The target is a fibronectin type III domain protein from Archangiaceae.

Target sequence: MDNLGPTVAITSPANGSSVFLSTAIQATAADNNAVTQVVFYDGATVIGTDTSAPYSLNWSTLFVSKGQHTLTARATDSAGNVTTSAPVVVTVH

Starting nanobody, numbered sequentially along its chain: QVQLQESGGGSVQAGGSLKLSCAASGRTDNIFYMGWFRQAPGQDREFVATIAYLGGTDYADSVKGRFTISRDNAKNTGYLQMNSLKPEDTAVYYCAALRYDDYDTFNFDIYWGQGTQVTVSS

Computed backbone of the complex, before any changes:
Amino acid sequence: MDNLGPTVAITSPANGSSVFLSTAIQATAADNNAVTQVVFYDGATVIGTDTSAPYSLNWSTLFVSKGQHTLTARATDSAGNVTTSAPVVVTVH
Amino acid sequence: QVQLQESGGGSVQAGGSLKLSCAASGRTDNIFYMGWFRQAPGQDREFVATIAYLGGTDYADSVKGRFTISRDNAKNTGYLQMNSLKPEDTAVYYCAALRYDDYDTFNFDIYWGQGTQVTVSS
């Protein structure tokens, strides 16, 4: 009925964790108006998109610099509302 | 199946420039990352630079401000412009590519080129 945007959160990896080689980035997203996609970001860089639950990406850390990376997920619902998750900061080893 | 062919390596004096190219052939749809890695004798292969399909870039600290990665998606070709070269940049440079499955971002394959030598003399 109203303009509520989706909820979205990265559930894995944990904030503050170390990651190595490849890691699954997992998110939950929910809305009154069906969630149509989740886009995963490393900083400003799109690193993948998933259009159906469960929302996940197998992220290869081979192709990123070592050190800290800030991950977010951005959910879009069928009404076009967009929400960005809280950041998850990981250290790439 | 993706095949990668590097070119543009060679010898230069310190302070010089080189531009590396990496042409991808075969199954080139869904190449999401193109990247460059390097290996000096007696060292592990190290990350140099990467570019995502939509243009996001990342660099090793040792090359920031000197190297620029780019890609031409229509030609399935990546490039590494290397400026202000130092003897420490001497290495075999490898192109790499990551290709996602057509329908599933959980599955990917990584492909490597054969390498091209870069030698920087003082």

All structures and binding effects here are computer predictions, not measurements.

Problem 1. Mutations are always in the binder, and each trial is compared with the template, the best design so far. How would G35N+Y59F change the starting nanobody's predicted interaction with the target?

Solution. It would weaken it greatly, leaving no reliable pose. In the template, G35 (CDR1) grazes target F63 and Y59 (CDR2) grazes target S65. Asparagine may crowd a spot where glycine fits, but its effect cannot be separated from the loss of the tyrosine hydroxyl.

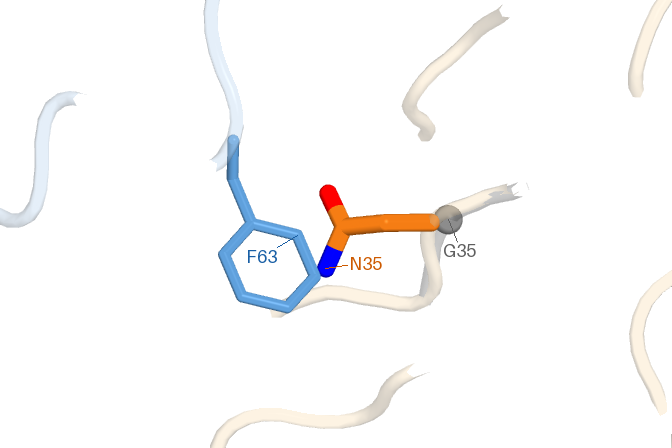
G35N near target F63, overlaid on the template's pose, with the old side chain gray, the new one orange and the target blue. Here and below, any dashes link polar atoms that lie close in one sampled model; the text counts only contacts that most of the models share.

Problem 2. Is a colleague right that D58Q+T105I+F108S is predicted to bind more poorly than the template?

Solution. Yes, far more poorly, with no dependable pose. Binder D58 (CDR2), although near the like-charged target D42, rests against target V64 and S65 and hydrogen-bonds to the backbone and side chain of S65. In CDR3, F108 covers target S22, N58 and S60, while T105 only brushes N58. Lengthening the aspartate or removing the ring could each be costly.

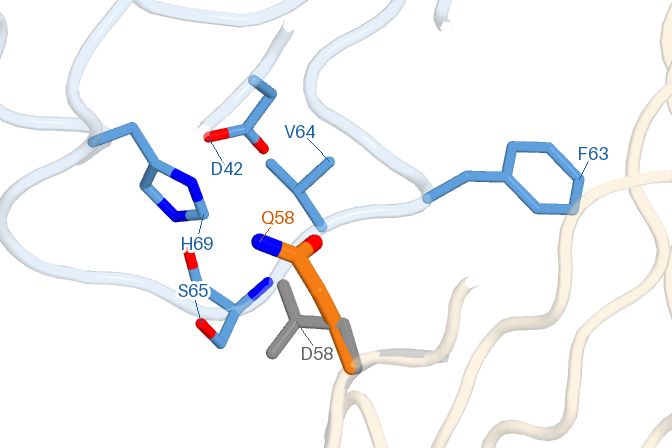
D58Q overlaid on the template's pose, near target D42, V64 and S65.

Problem 3. Is predicted binding tighter or looser after G35S+A52F+D58L?

Solution. Much looser, and the model cannot place the binder with confidence. Leucine lacks the polar side chain that binder D58 offers target S65. The other mutations add bulk where small residues just reach the target, G35 at F63 and A52 (CDR2) at T45 and V46. Any of these could be responsible.

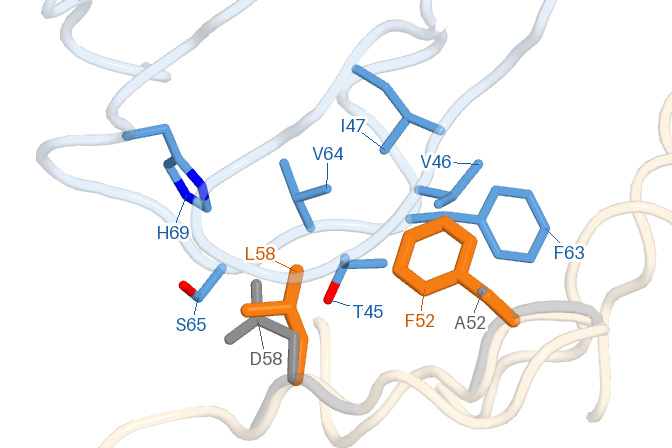
D58L and A52F overlaid on the template's pose, with target T45, V46, V64 and S65.

Problem 4. Does Y33S bring about stronger predicted binding than the template's?

Solution. No, predicted binding weakens sharply and the pose becomes uncertain. Binder Y33 (CDR1) lies against F63, an aromatic residue in a target loop. Serine is small and polar, so it probably offers that ring too little nonpolar surface.

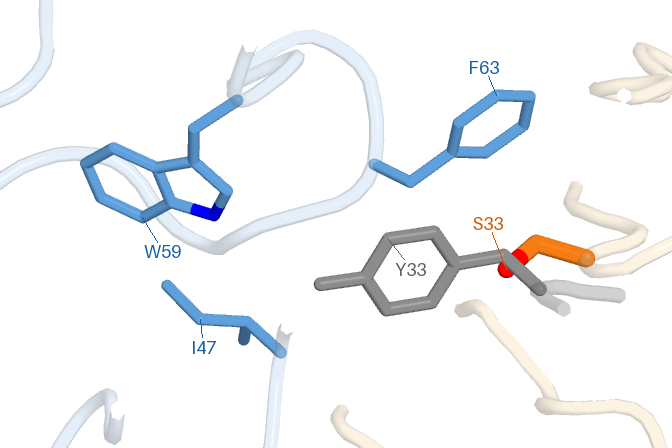
Y33S with target I47, W59 and F63.

Problem 5. Sort F32N+A97S into one of three predicted bins: stronger binder, weaker binder or no change.

Solution. Stronger binder, by prediction, and it becomes the template. Binder F32 (CDR1) leans on target I47, whereas N32 hydrogen-bonds to that residue's backbone, a good use of an amide beside a strand. Position 97 (CDR3) skims target F63 as either alanine or serine.

Elsewhere, binder Y33 gains a hydrogen bond to target W59 and binder Y100 (CDR3) one to the backbone of target N58, while F108 leaves target S22. The binder seems to settle differently, though neither mutation can take sole credit.

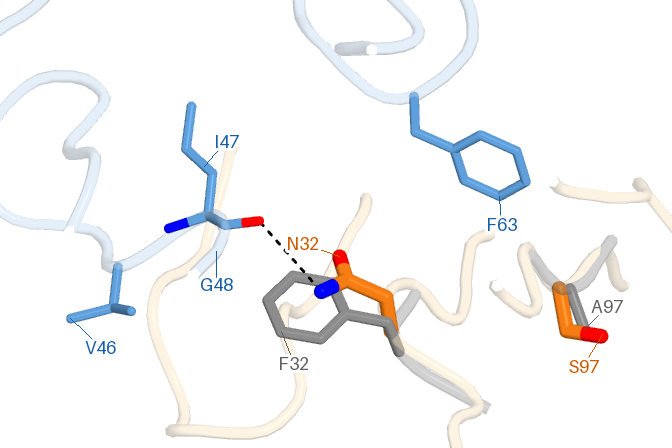
F32N and A97S with target V46, I47 and F63.

Problem 6. If we introduce L54G+T105G+F108Y, should we expect the binder to improve?

Solution. No, expect a decline. Binder L54 (CDR2) touches target V46, a contact glycine loses. In this template, T105 sits against target D50 and L57 and hydrogen-bonds to the backbones of S56 and N58. G105 keeps only the backbone-to-backbone bond with N58.

Binder F106 also loses its packing against target N58, and binder D104 comes near the like-charged target D50. Y108 covers target N58 and S60 just as phenylalanine does, making the glycines the likelier cause.

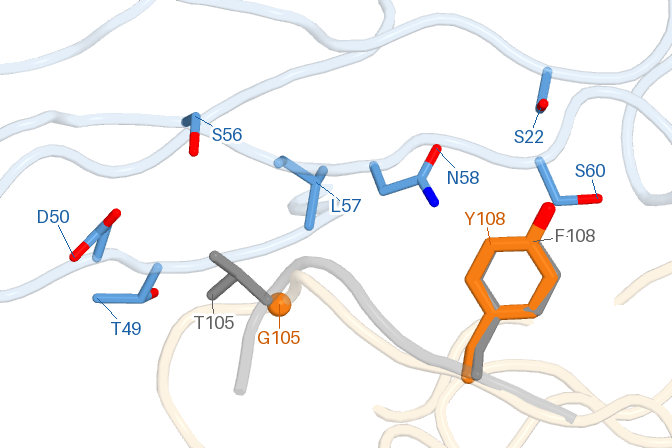
T105G and F108Y with target D50, S56, L57, N58 and S60.

Problem 7. How would T50W+Y59K+F108Y change the modelled interaction?

Solution. It would weaken it severely, and no trustworthy pose emerges. Binder T50 (CDR2) both touches target F63 and hydrogen-bonds to its backbone, a snug role for which tryptophan is probably too large. Y59K adds a charge near target S65 and F108Y a hydroxyl near target N58 and S60, so the blame is not isolated.

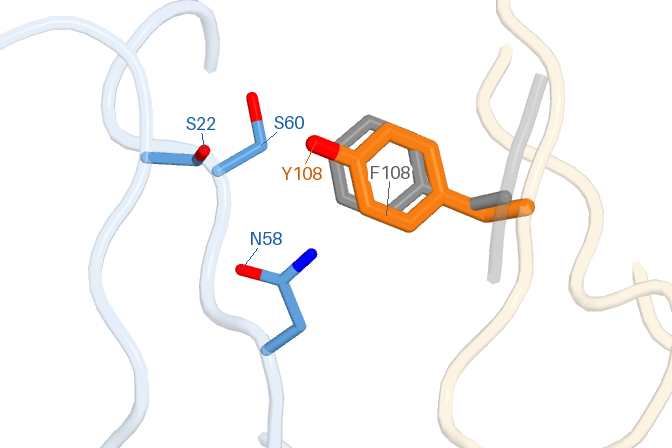
F108Y overlaid on the template's pose, with target S22, N58 and S60.

Problem 8. A colleague expects N32S+T105V to bind more poorly than the template. Does the prediction agree?

Solution. Yes, it is predicted to bind much more poorly. Binder S32 loses asparagine's hydrogen bond to the target I47 backbone, perhaps for lack of reach. V105 still touches target L57 but gives up D50 and the bonds to the S56 and N58 backbones. Valine has threonine's shape without its hydroxyl, which suggests that the hydroxyl matters. Binder F108 regains target S22, but this does not compensate.

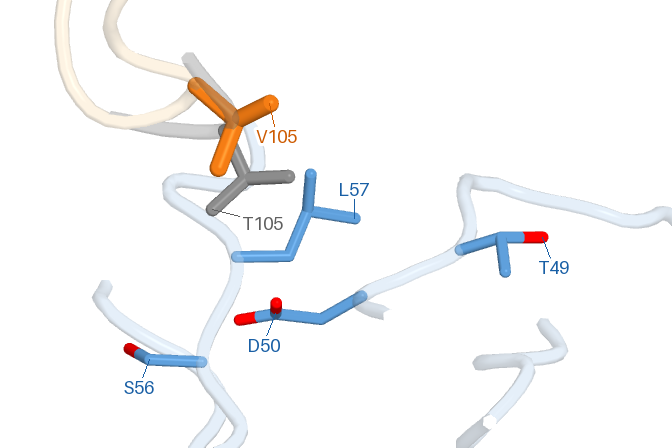
T105V with target D50, S56 and L57.

Problem 9. Tighter or looser predicted binding after G56D+S97R+L98R?

Solution. Far looser, with no clear pose. In CDR3, L98 presses against target F63 and S97 lies at its fringe, so long, charged arginines plausibly suit this greasy spot badly. G56D (CDR2) adds another charge where the binder grazes target T45, and may contribute.

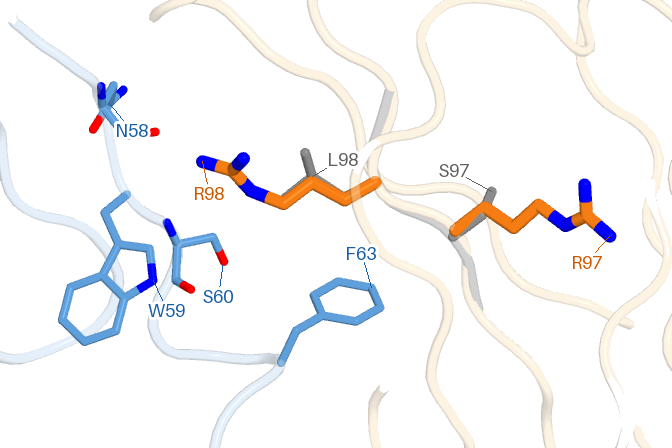
L98R and S97R overlaid on the template's pose, with target W59, S60 and F63.

Problem 10. Does Y33Q+D58P+Y100F give stronger computed binding than the template?

Solution. No, computed binding falls steeply and the pose is unreliable. Each replaced residue hydrogen-bonds to the target: Y33 to W59, D58 to S65 and Y100 to the N58 backbone. Proline and phenylalanine lack the polar groups for these jobs, although phenylalanine could still lie against target L57 as Y100 does. Glutamine also puts a polar group beside target F63. The individual costs are unknown.

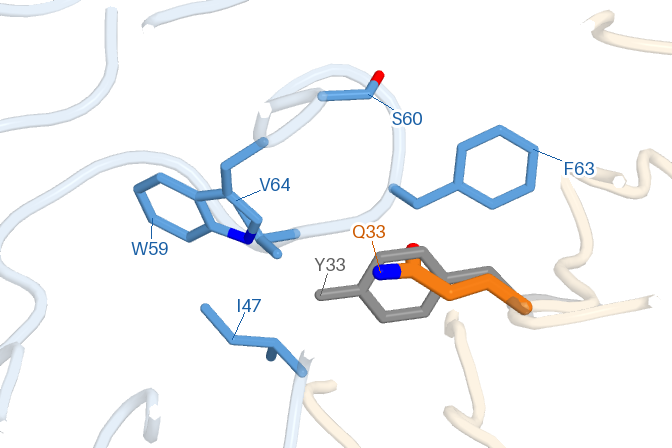
Y33Q overlaid on the template's pose, with target I47, W59 and F63.

Problem 11. Which predicted bin fits Y33V: stronger binder, weaker binder or no change?

Solution. Stronger binder in the model, and it is carried forward as the template. Binder V33 keeps the contact with target F63 and drops tyrosine's hydrogen bond to target W59, so that bond appears dispensable. Together with the serine and glutamine results, this suggests that position 33 needs nonpolar surface more than a ring. The contacts do not show why valine beats tyrosine.

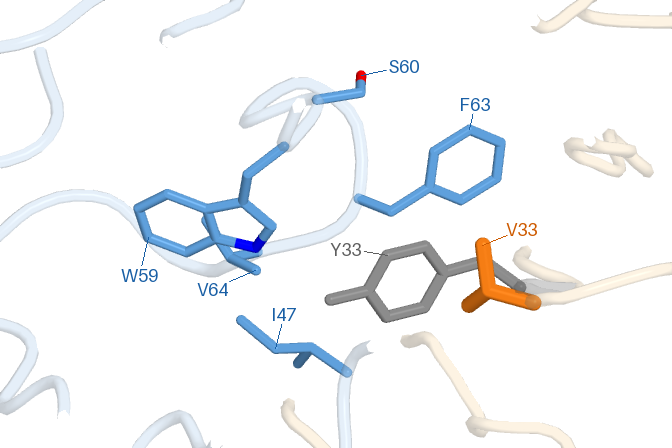
Y33V with target I47, W59 and F63.

Problem 12. Should we expect Y59Q+S97V+D109S to improve the binder?

Solution. No, a decline is expected. Binder positions 59 and 97 still only brush target S65 and F63, respectively, and position 109 (CDR3) has no lasting target contact before or after. Yet binder T105 loses its packing against target D50, as does F106 against target N58. An indirect shift of CDR3 is possible, but its source is unclear.

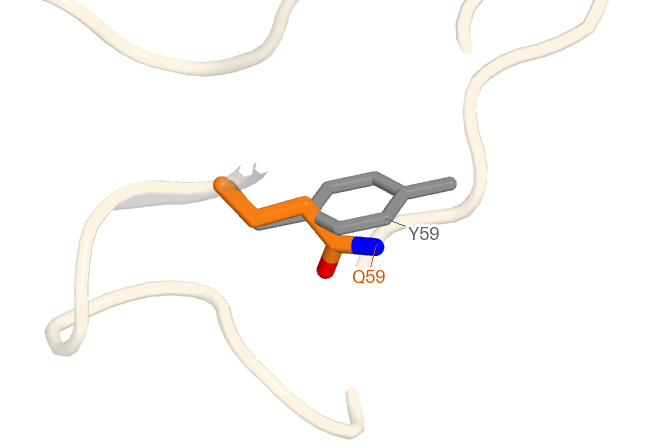
Y59Q, with no target residue close enough to be drawn.

Problem 13. What would L54G+D58M do to the predicted interaction?

Solution. It would weaken it greatly, leaving the binder without a credible pose. Glycine removes the CDR2 side chain that meets target V46, and methionine cannot reproduce aspartate's hydrogen bonding to target S65. CDR2 probably loses its hold in both places, though the shares are unknown.

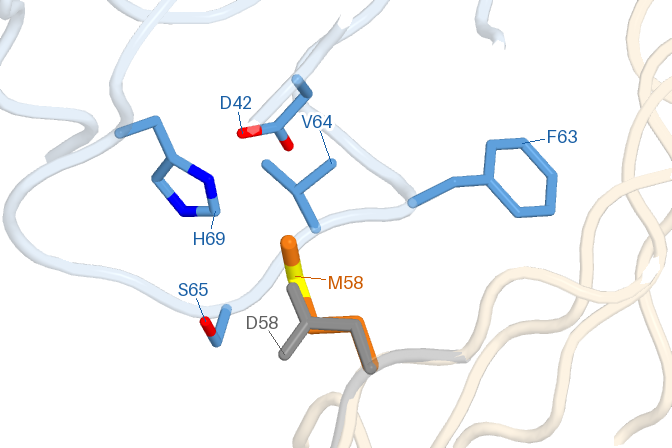
D58M overlaid on the template's pose, near target D42, V64 and S65.

Problem 14. Is it true, as a colleague thinks, that L54I has poorer predicted binding than the template?

Solution. Yes, the prediction sides with your colleague. Binder I54 still touches target V46 and even adds a backbone-to-backbone hydrogen bond with it, so the contacts do not explain the decline. Isoleucine branches closer to the backbone and may fit this loop less comfortably than leucine.

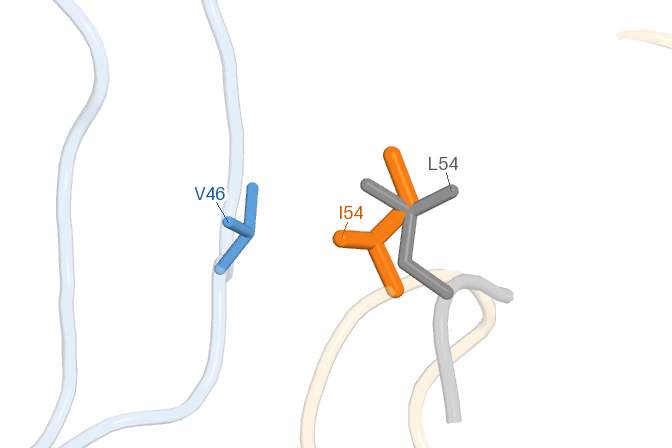
L54I beside target V46.

Problem 15. Is modelled binding tighter or looser after Y103D+F106M+F108Y?

Solution. Tighter in the model, so this CDR3 variant becomes the template. Binder M106 keeps the backbone hydrogen bond to target N58 and spreads across S56, L57 and N58, where F106 rests only on N58. Flexible methionine may follow the strand better than a rigid ring.

Binder T105 also gains a hydrogen bond to target D50. Y108 keeps the contacts with target N58 and S60, and position 103 makes no steady contact as either residue. The gain belongs to the set as a whole.

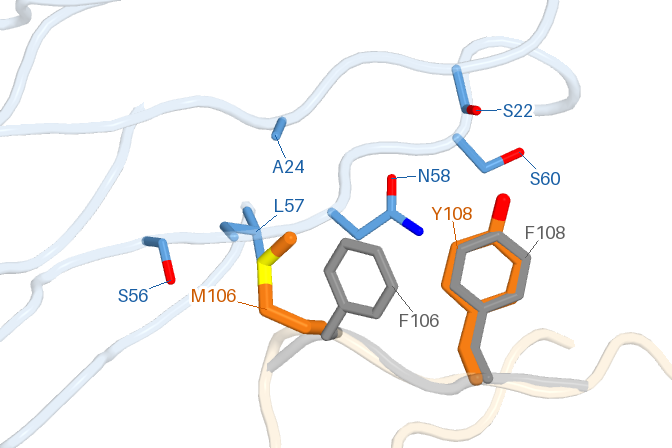
F106M and F108Y with target S56, L57, N58 and S60.

Problem 16. Does M34L+T57I+Y108P bring about stronger predicted binding?

Solution. No, it is predicted to be much weaker. Binder Y108 covers target N58 and S60, while proline hardly reaches N58 and may distort CDR3. M34L (CDR1) and T57I (CDR2) lose faint contacts with target F63 and T45, respectively. The disturbance spreads, as binder L54 leaves target V46, D58 leaves target V64 and T105 loses its hydrogen bond to target D50.

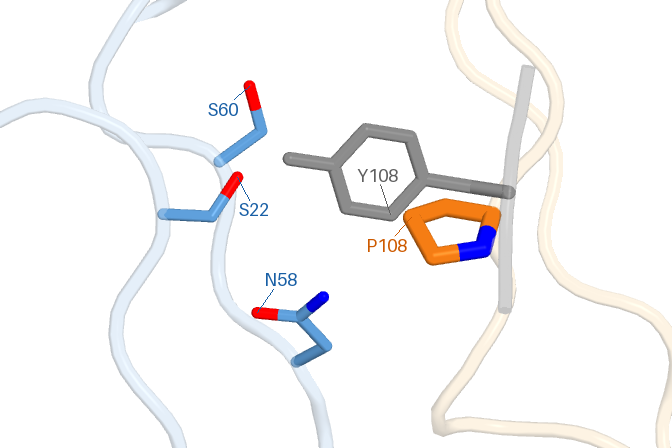
Y108P with target S22, N58 and S60.

Problem 17. Sort G35R+T105V by its prediction: stronger binder, weaker binder or no change.

Solution. A much weaker binder is predicted, with no settled pose. Arginine puts bulk and charge where binder G35 just reaches target F63. Valine removes the hydroxyl from binder T105, which hydrogen-bonds to target D50 and the S56 backbone. Both mutations are plausible causes.

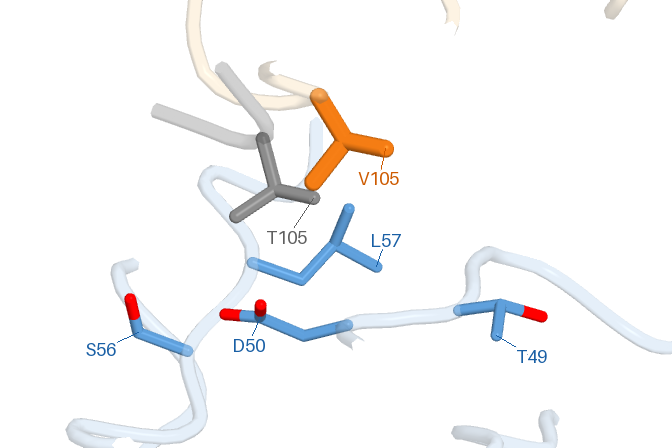
T105V overlaid on the template's pose, with target D50, S56 and L57.

Problem 18. If we introduce T105K, should we expect an improvement?

Solution. No, expect a decline. Lysine might seem a natural partner for target D50, but no salt bridge appears. Binder K105 keeps the contact with target L57 and the backbone bond to N58, while losing D50 and the bond to S56. Binder M106 newly reaches target A24, without making up the loss. A short hydroxyl side chain seems to suit this site better than a long, charged one.

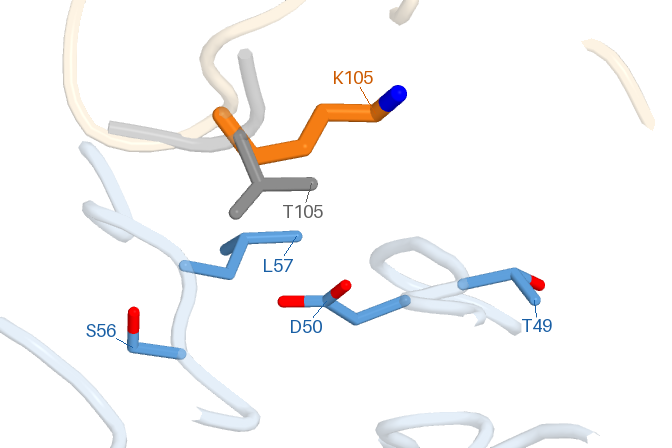
T105K with target D50, S56 and L57.

The best design overall comes from trial 15 and carries F32N+Y33V+A97S+Y103D+F106M+Y108 in place of the original F108, with no other changes. It is predicted to bind far better than the starting nanobody, through a confidently modelled interface.

Final sequence: QVQLQESGGGSVQAGGSLKLSCAASGRTDNINVMGWFRQAPGQDREFVATIAYLGGTDYADSVKGRFTISRDNAKNTGYLQMNSLKPEDTAVYYCASLRYDDDDTMNYDIYWGQGTQVTVSS

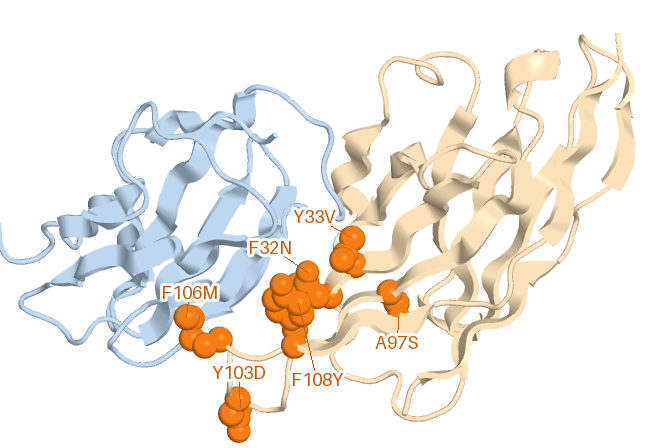
The final complex, with the target pale blue, the binder pale orange and the side chains that differ from the start as orange spheres.

The predictions favor a largely nonpolar cradle for L62 and F63 in the target's loop. It is built from binder V33, A96, L98 and I110 and framework residues F37, F47 and W112, although only position 33 is tested alone. Beside it, they favor compact polar side chains, with binder T50 bonding to the target F63 backbone and binder D58 to target S65.

Along the target's S56 to S60 strand, the favored CDR3 offers Y100 to the N58 backbone, the T105 hydroxyl to D50 and the S56 backbone, a flexible M106 across the strand, and an aromatic ring at 108 over N58 and S60. At target V46 and I47, the predictions favor binder L54 for packing and N32 for a backbone hydrogen bond.

They disfavor a small polar residue at binder position 33, isoleucine at 54 and lysine at 105. On the less direct evidence of combined mutations, they also argue against replacing binder G35, D58 or T105, shrinking 54 or 108, and crowding target F63 with bulky or charged side chains.